# Antibody variants against a CHCC-type zinc finger protein

The target is a zinc finger CHCC-type domain-containing protein from Alphaproteobacteria: MADNIVPHFHNDAGVPVIEIGSHEFMCVGANPPFDHPHVFLDLGNDNEIICPYCSTLYRYAPDLAAGEARPPECVLKDVA

The starting Fv, numbered sequentially along each chain (VH and VL): VH: QLQLQESGPGLVKPSETLTLTCTVSGGSISISDVDWVWIRQPPGKGLEWIGHIWNSDNTDYNPSLKSRVTVSVDTSKNQFSLKLNSVAATDTALYYCARHSHSRYVSGLDIWGQGTLVTVSS VL: QSALTQPASVSGSPGQSITISCTGTSSDFRSDHFISWYQQHPGKAPELMIYKASKRPSGVSDRFSGSKSGNTASLTISGLQAEDEADYYCSSIVLGAIEVFGGGTKLTVL

Here is the predicted structure of the unmutated complex.
């Protein structure tokens, strides 16, 4: 669907910051079935944003490609 | 088109439990990018967020009400419900159910029920 | 619990622009992303007018605009019309996924 156009990230790794290469993304919190609502987030003009559901801090990293994250295990790979 | 409709008693006695149900029609309650919300408005006053539910059993509540409130989902009936214990006159209000969307296209309380007035009186 | 502060009332004449303010703490306004505005006509349910501080849902007139500067969000209505007379509420989602509303502002069109 339309939400499959943007990368989806999760924080099962429990890191304080996930670095990302995209300004628009979905935060899912954790791998299904432990995910929170899939929240579309947009950094806008900011370099970072905090998801209010899981408290994950996302920070833009310009050296990452769109769809990438640091650490890389924070990318949700089976987005249907 | 998705619609929400509140139902429940209009009159509840002090110290009893208020139970309201919101029926979702024109769409499924099992959507991954929304949560389902209860909001109230005492007569002549502002909006007060009560709580929400997602994934059928994950809830957050207004801290001022948390000890008395429970929100639940019945996916087989496409409904979610509010339970408020030990009601008092100050719980008299217009009660709304609403959908909070989290999508790329809209974010916020984008669909509301019409509201149902609940009066707490002896 | 933090509360968002709005003026109790504002007024304007047809054709003018008016602005309604909404002030919170830095914790209330961590990001523009979670700031919304709602319009409520008497006897009606609220309607989403602005989300992400400045975005309009489909069907909302471009006379309505939103902005944020520091800890103050603003709703501006240009070309004021009689049907704009209503109550207006700002809101924000704070950490813990709790939503807080402002106290509401009654707009009168004179």
């Amino acid at each position: 669907m339309a939400d499959n156009i943007v990368p989806h990230f999760h924080n099962d790794a429990g890191v304080p910051v996930i670095e990302i290469g995209s300004h628009e993304f979905m935060c899912v919190g954790a791998n299904p079935p432990f995910d929170h609502p899939h929240v579309f987030l947009d950094l806008g003009n900011d370099n970072e944003i905090i998801c209010p559901y899981c408290s994950t801090l996302y920070r833009y990293a310009p050296d990452l490609a769109a769809g990438e994250a640091r650490p890389p295990e924070c990318v949700l790979k089976d987005v249907a | 088109q998705l619609q929400l409709q509140e139902s429940g008693p209009g009159l509840v006695k002090p110290s009893e439990t208020l139970t309201l149900t919101c029926t979702v029609s024109g769409g499924s309650i099992s959507i991954s990018d929304v949560d389902w919300v209860w909001i109230r408005q005492p007569p002549g006053k502002g909006l007060e967020w009560i709580g929400h539910i997602w994934n059928s059993d994950n809830t957050d509540y207004n801290p001022s009400l948390k000890s008395r409130v429970t929100v639940s989902v019945d996916t087989s009936k496409n409904q979610f419900s509010l339970k408020l214990n030990s009601v008092a006159a100050t719980d008299t209000a217009l009660y709304y159910c609403a959908r909070h969307s989290h999508s790329r296209y809209v974010s916020g309380l984008d669909i509301w029920g019409q509201g149902t007035l609940v009066t707490v009186s002896s | 619990q933090s509360a968002l502060t709005q003026p109790a009332s504002v007024s304007g004449s047809p054709g003018q622009s008016i602005t309604i303010s909404c002030t919170g703490t830095s914790s209330d306004f961590r990001s523009d992303h979670f700031i919304s505005w709602y319009q409520q006509h008497p006897g009606k349910a609220p309607e989403l007018m602005i989300y992400k501080a400045s975005k309009r849902p489909s069907g909302v007139s471009d006379r309505f605009s939103g902005s944020k500067s520091g800890n103050t969000a603003s709703l501006t209505i240009s070309g004021l019309q009689a049907e704009d007379e209503a109550d207006y509420y700002c809101s924000s989602i704070v950490l813990g996924a709790i939503e807080v509303f402002g106290g509401g502002t009654k707009l009168t069109v004179l």

All structures and outcomes here reflect how a model sees the interface, and none is measured at the bench.

## The VH loops and VL CDR1

Round 1 makes VH His102Ser, and predicted affinity decreases. Serine keeps the backbone hydrogen bond to target Phe40 and the contact with target Val39, but loses the histidine's packing and hydrogen bond with target Tyr53. It is probably too short to reach that ring. The starting Fv remains the baseline, the best design so far and the one each round builds on.

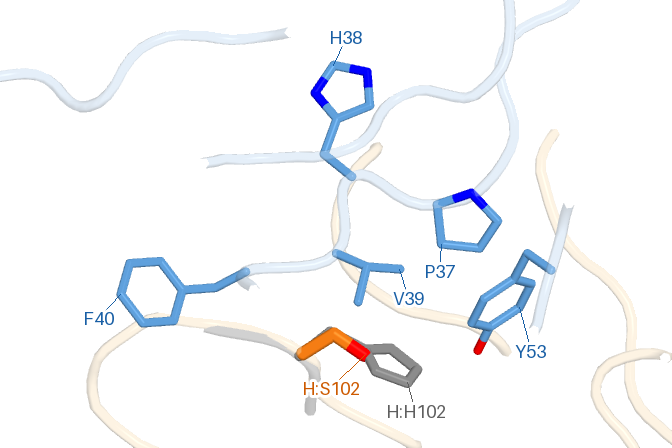
VH His102Ser near target Val39, Phe40 and Tyr53, with the old side chain gray, the new one orange and target residues blue. The close-ups each come from a single predicted structure, whose polar contacts are dashed; the text goes by what most predictions agree on, which may be fewer bonds.

In round 2, VH Asn55Val is computed to be favorable and joins the baseline. The asparagine hydrogen-bonds to the backbone of target Asp35, whereas valine has no lasting target contact. Its neighbors VH Trp54 and VH Ser56 now bond to that backbone, so the benefit may come from how the loop settles.

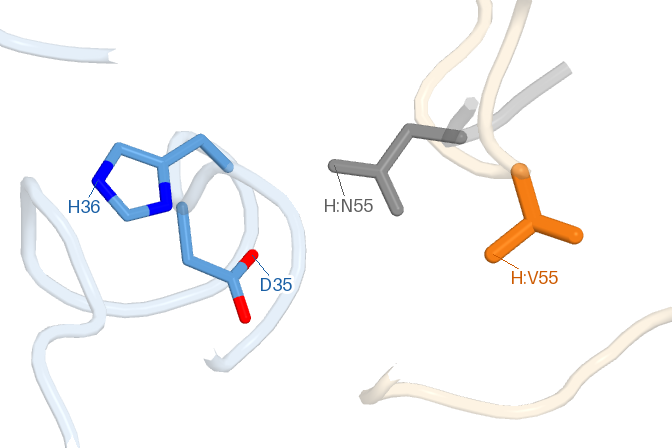
VH Asn55Val beside target Asp35 and His36.

Round 3, VL His33Gln + VL Val94Gly, leaves predicted affinity about level and is not kept. Glutamine bonds to the target backbone at Asp42 instead of Phe40, and stays against Ile49 while giving up packing on Leu41 and Asp42. VL position 94 only grazes target Pro52 either way.

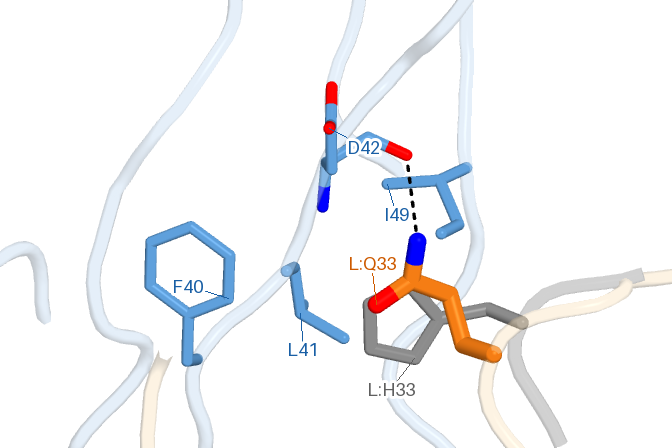
VL His33Gln with target Phe40, Leu41, Asp42 and Ile49.

With VH Asp33Leu + VH Ser103Glu in round 4, predicted affinity decreases sharply, and the pair is dropped. Leucine rests on target His38 as the aspartate does, and VH position 103 remains peripheral. VH Ser56 switches its backbone partner from target Asp35 to Pro33. These small changes do not explain so large a loss.

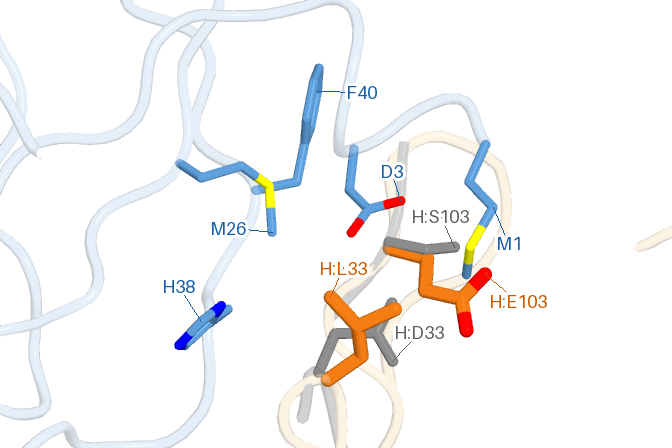
VH Asp33Leu + VH Ser103Glu near target Asp3, His38 and Phe40.

## VH CDR2 and the target loop around Pro37

Round 5, VH Ser32Thr + VH Trp54Leu, is computed to be strongly unfavorable, so the baseline stands. Threonine preserves the serine's contacts with target His38. Leucine still touches target His36 and Pro37, but lacks the tryptophan's packing on Tyr53 and its bond to the Asp35 backbone. Hydrogen bonds from VH Asp35 to target Tyr53 and from VH Ser56 to target Asp35 also disappear. These losses may explain the result, though neither mutation is tested alone.

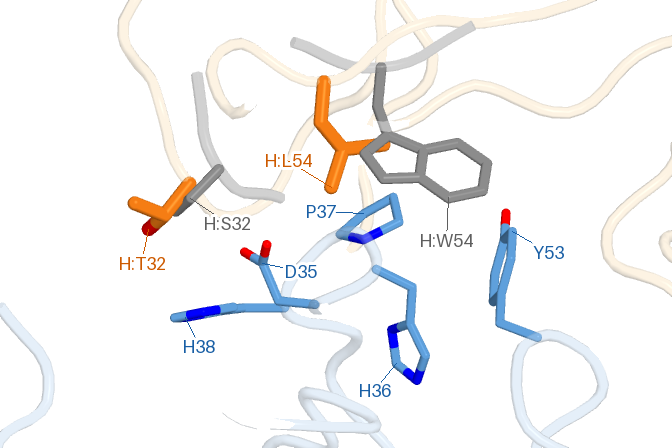
VH Ser32Thr + VH Trp54Leu with target Asp35 through His38 and Tyr53.

Round 6 makes VH Trp54Ser + VH Asn58Arg, and predicted affinity increases. Of the tryptophan's contacts, serine retains only target Pro37. Where the asparagine hardly reaches the target, arginine lies against Pro37 and Tyr53 and hydrogen-bonds to the Tyr53 backbone. Its long side chain plausibly takes over the tryptophan's job, but the credit belongs to the pair, and both are carried forward.

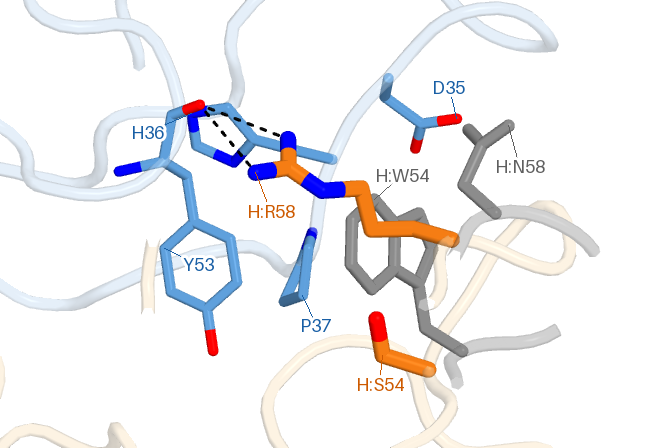
VH Trp54Ser + VH Asn58Arg near target Asp35, Pro37 and Tyr53.

VH Ser56Asp, in round 7, is computed to be neutral and is set aside. The serine's hydrogen bonds to target Pro33 and Asp35 give way to glancing contacts. New packing elsewhere may compensate, with VH Arg58 meeting target His36 and VL Lys52 meeting target Asp42.

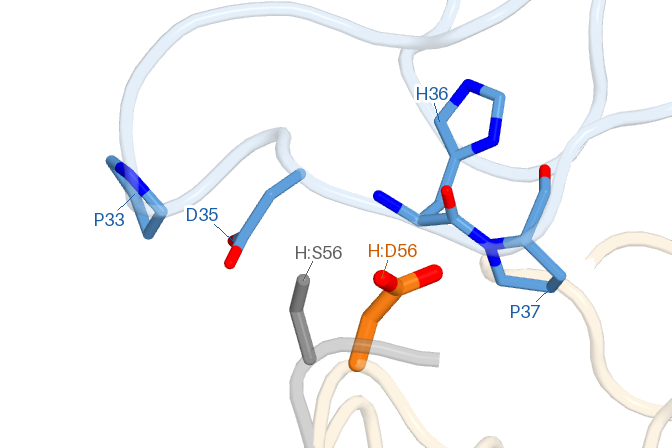
VH Ser56Asp beside target Pro33, Asp35, His36 and Pro37.

## Around target Pro52 and Tyr53

Round 8 brings VL Phe34Leu, and predicted affinity decreases steeply. The phenylalanine ring covers a hydrophobic patch formed by target Leu41, Ile49 and Pro52. Leucine instead touches target Pro52 and Tyr53, and the Fv shifts. VH Ser32 loses its backbone bond to target His38, while VH Asp35 loses its bond to target Tyr53 and VH His52 its packing there. The broad ring appears to help seat the whole binder, and it stays.

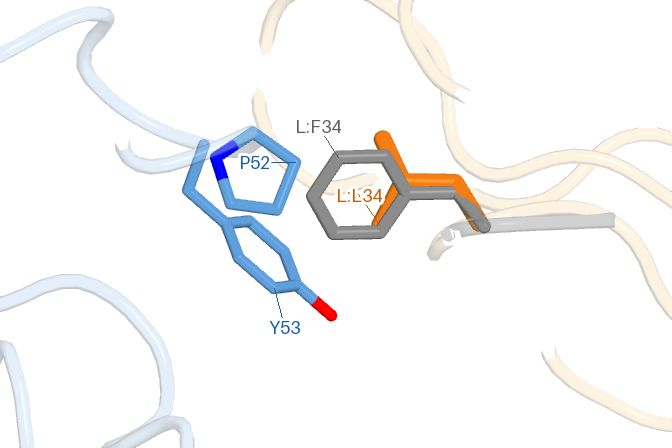
VL Phe34Leu with target Pro52 and Tyr53, the old binder overlaid on the new pose.

In round 9, VH Asp35Ser makes little difference to predicted affinity and is not adopted. The aspartate's hydrogen bond and packing with target Tyr53 fade, as does the salt bridge from VL Lys52 to target Asp42. Added VH CDR2 contacts with target Pro33 and His36 may offset this.

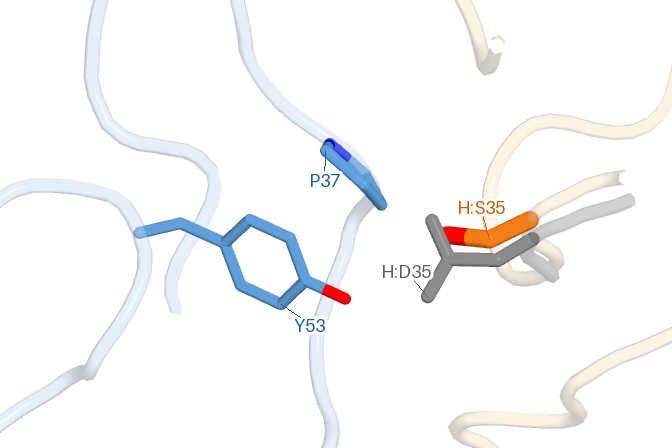
VH Asp35Ser near target Pro37 and Tyr53.

## The target's N-terminus and Ile50 strand

Round 10, VH Tyr105Phe + VL Arg30Lys, is computed to be neutral, leaving the baseline alone. Phenylalanine gains a contact with target Ala2, where tyrosine has no stable partner. Lysine, like arginine, merely brushes target Ile50.

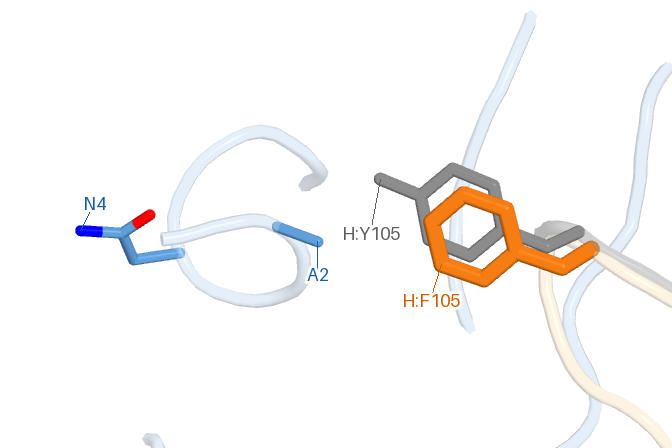
VH Tyr105Phe beside target Ala2 and Asn4.

Round 11 tries VH Asp33Glu, and predicted affinity holds steady. Both acids lean on target His38. The longer one also sits close to the like charge of target Asp3, with no evident net cost. Aspartate is retained.

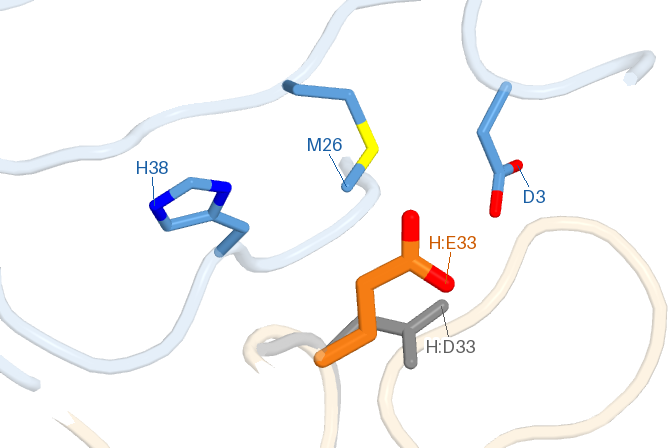
VH Asp33Glu with target Asp3, Met26 and His38.

VL Leu95Tyr, in round 12, is computed to be unfavorable and is discarded. Leucine skims target Ile50, Cys51, Pro52 and Ser55, while tyrosine presses against Ile50. The contacts do not account for the loss, although a rigid ring may fit this spot poorly.

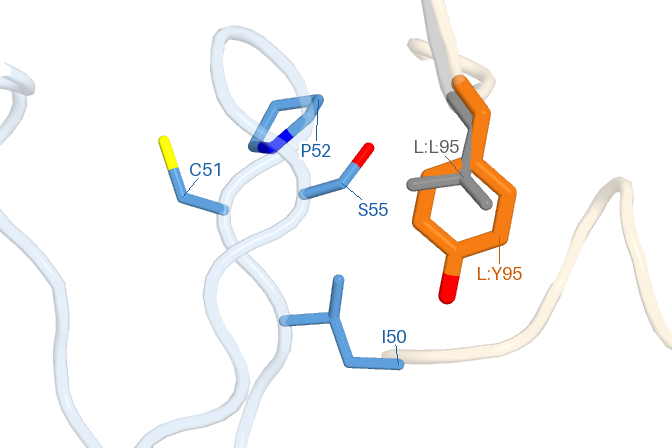
VL Leu95Tyr near target Ile50, Cys51, Pro52 and Ser55.

With VL Leu95Met in round 13, predicted affinity is essentially unchanged. The flexible methionine turns light touches into packing against target Ile50, Pro52 and Ser55. More contact brings no computed advantage here, so leucine stays.

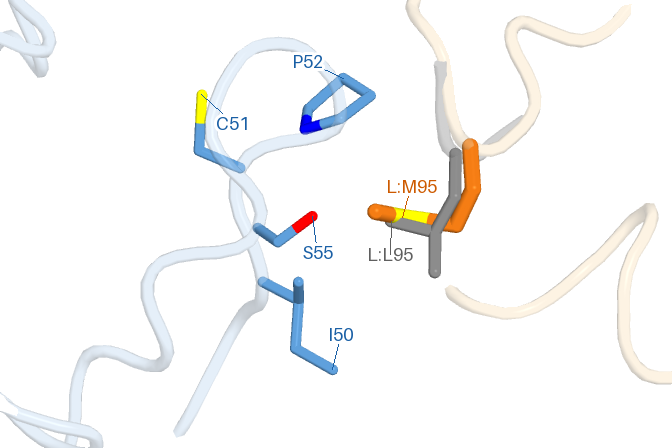
VL Leu95Met beside target Ile50, Cys51, Pro52 and Ser55.

Round 14 combines VH Arg104Tyr + VL Ala97Trp, and predicted affinity decreases greatly. Tyrosine keeps contact with target Phe40 and adds Ala2, but cannot replace the arginine's salt bridge to Glu24. Tryptophan touches target Pro37 and Tyr53 but loses the alanine's backbone bond to Pro52. The Fv moves, breaking VH CDR1 contacts with target His38 and Tyr53. Lost charge pairing, added bulk or both could be responsible, and neither mutation is kept.

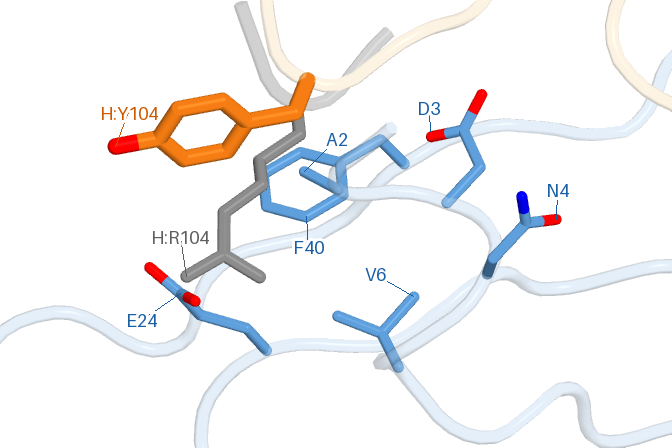
VH Arg104Tyr with target Ala2, Glu24 and Phe40.

In round 15, VL Arg30Tyr is computed to be favorable and enters the baseline. Arginine scarcely meets target Ile50, whereas tyrosine lies against it and hydrogen-bonds to its backbone. VL Leu95 now settles onto the same residue. A ring bearing a hydroxyl seems well suited to a strand that offers both a hydrophobic side chain and an available backbone group.

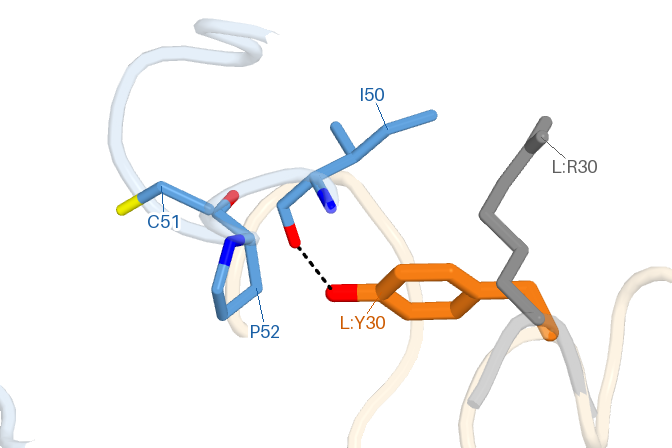
VL Arg30Tyr near target Ile50, Cys51 and Pro52.

## The VH side of the interface

Round 16 repeats VH Asp35Ser on the new baseline, and predicted affinity stays about the same. This time serine keeps the hydrogen bond to target Tyr53, while nearby VH contacts rearrange. Together with round 9, this suggests that the charge is dispensable, though the mutation is not adopted.

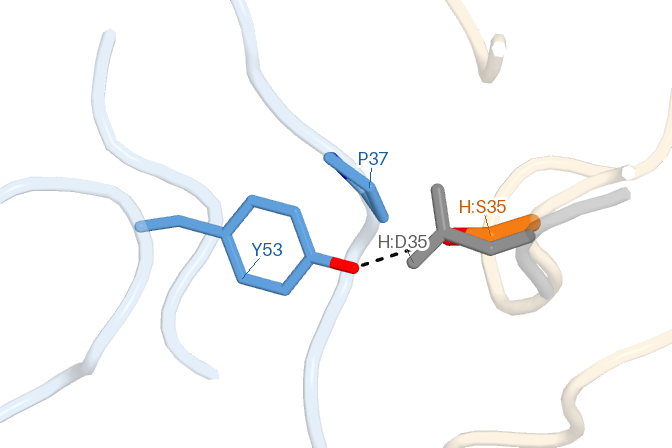
VH Asp35Ser with target Pro37 and Tyr53.

Round 17, VH Tyr105Arg, is computed to be neutral and is left out. Neither side chain holds a persistent target contact, which probably explains the tolerance.

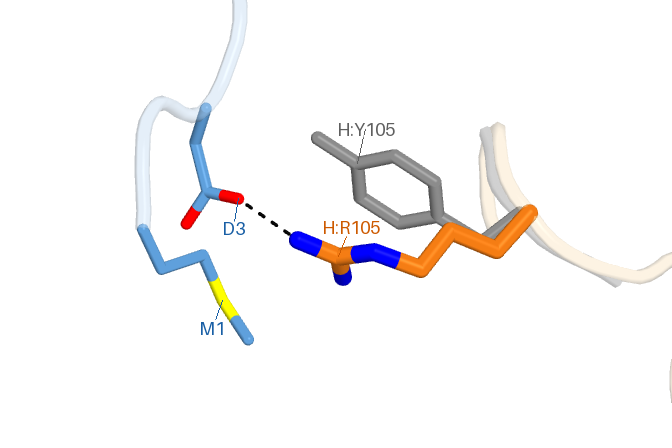
VH Tyr105Arg near target Met1 and Asp3.

In round 18, VH Ser54Phe has no clear effect on predicted affinity, so serine stays. The ring extends packing from target Pro37 to Asp35 and His36. Meanwhile VH Arg58 comes off target Pro37 and VL His33 stops packing against target Phe40, perhaps cancelling the gain.

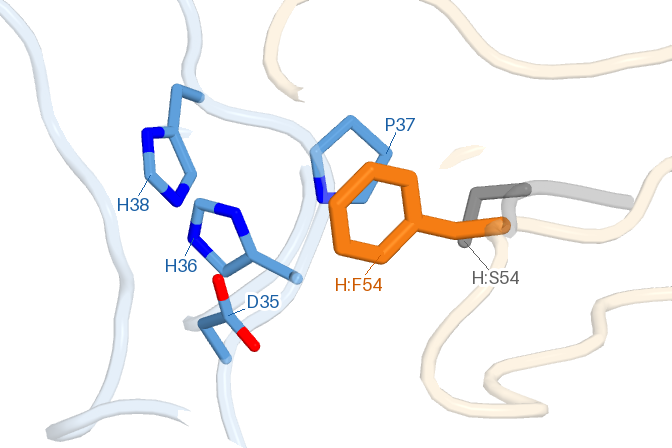
VH Ser54Phe beside target Asp35, His36, Pro37 and His38.

## The whole interface

The top-ranked design is the baseline from round 15, carrying VH Trp54Ser + VH Asn55Val + VH Asn58Arg + VL Arg30Tyr. Its predicted affinity is far above that of the starting Fv, and its interface is modelled with confidence.

Its sequence is: VH: QLQLQESGPGLVKPSETLTLTCTVSGGSISISDVDWVWIRQPPGKGLEWIGHISVSDRTDYNPSLKSRVTVSVDTSKNQFSLKLNSVAATDTALYYCARHSHSRYVSGLDIWGQGTLVTVSS VL: QSALTQPASVSGSPGQSITISCTGTSSDFYSDHFISWYQQHPGKAPELMIYKASKRPSGVSDRFSGSKSGNTASLTISGLQAEDEADYYCSSIVLGAIEVFGGGTKLTVL

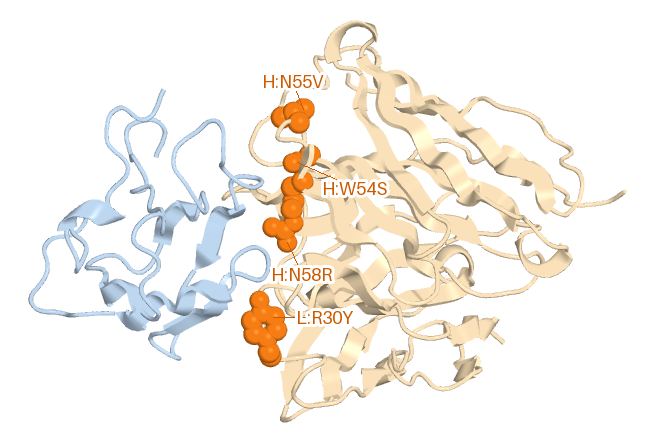
The whole complex, with the target pale blue, the binder pale orange and side chains that differ from the start as orange spheres.

The predictions favor a binder that surrounds target Pro52 and Tyr53 and bonds to the exposed backbone nearby. On VH, that means histidine at 102 to reach target Tyr53, arginine at 58 paired with serine or phenylalanine at 54, and valine over asparagine at 55. On VL, they favor aromatic rings: Phe34 over target Leu41 and Pro52, and Tyr30 against target Ile50. Backbone bonds from VH Ser32 to target His38, VH His102 to target Phe40, and VL Gly96 and Ala97 to target Pro52 complete the fit.

VH positions 35, 56 and 105 tolerate the substitutions tried. The predictions argue against shrinking VH His102 or VL Phe34, and against tyrosine at VL 95. They also disfavor VH Asp33Leu + VH Ser103Glu and VH Ser32Thr + VH Trp54Leu. Finally, on the evidence of a paired change only, they favor keeping a positive charge at VH 104, facing target Glu24, together with a small side chain at VL 97.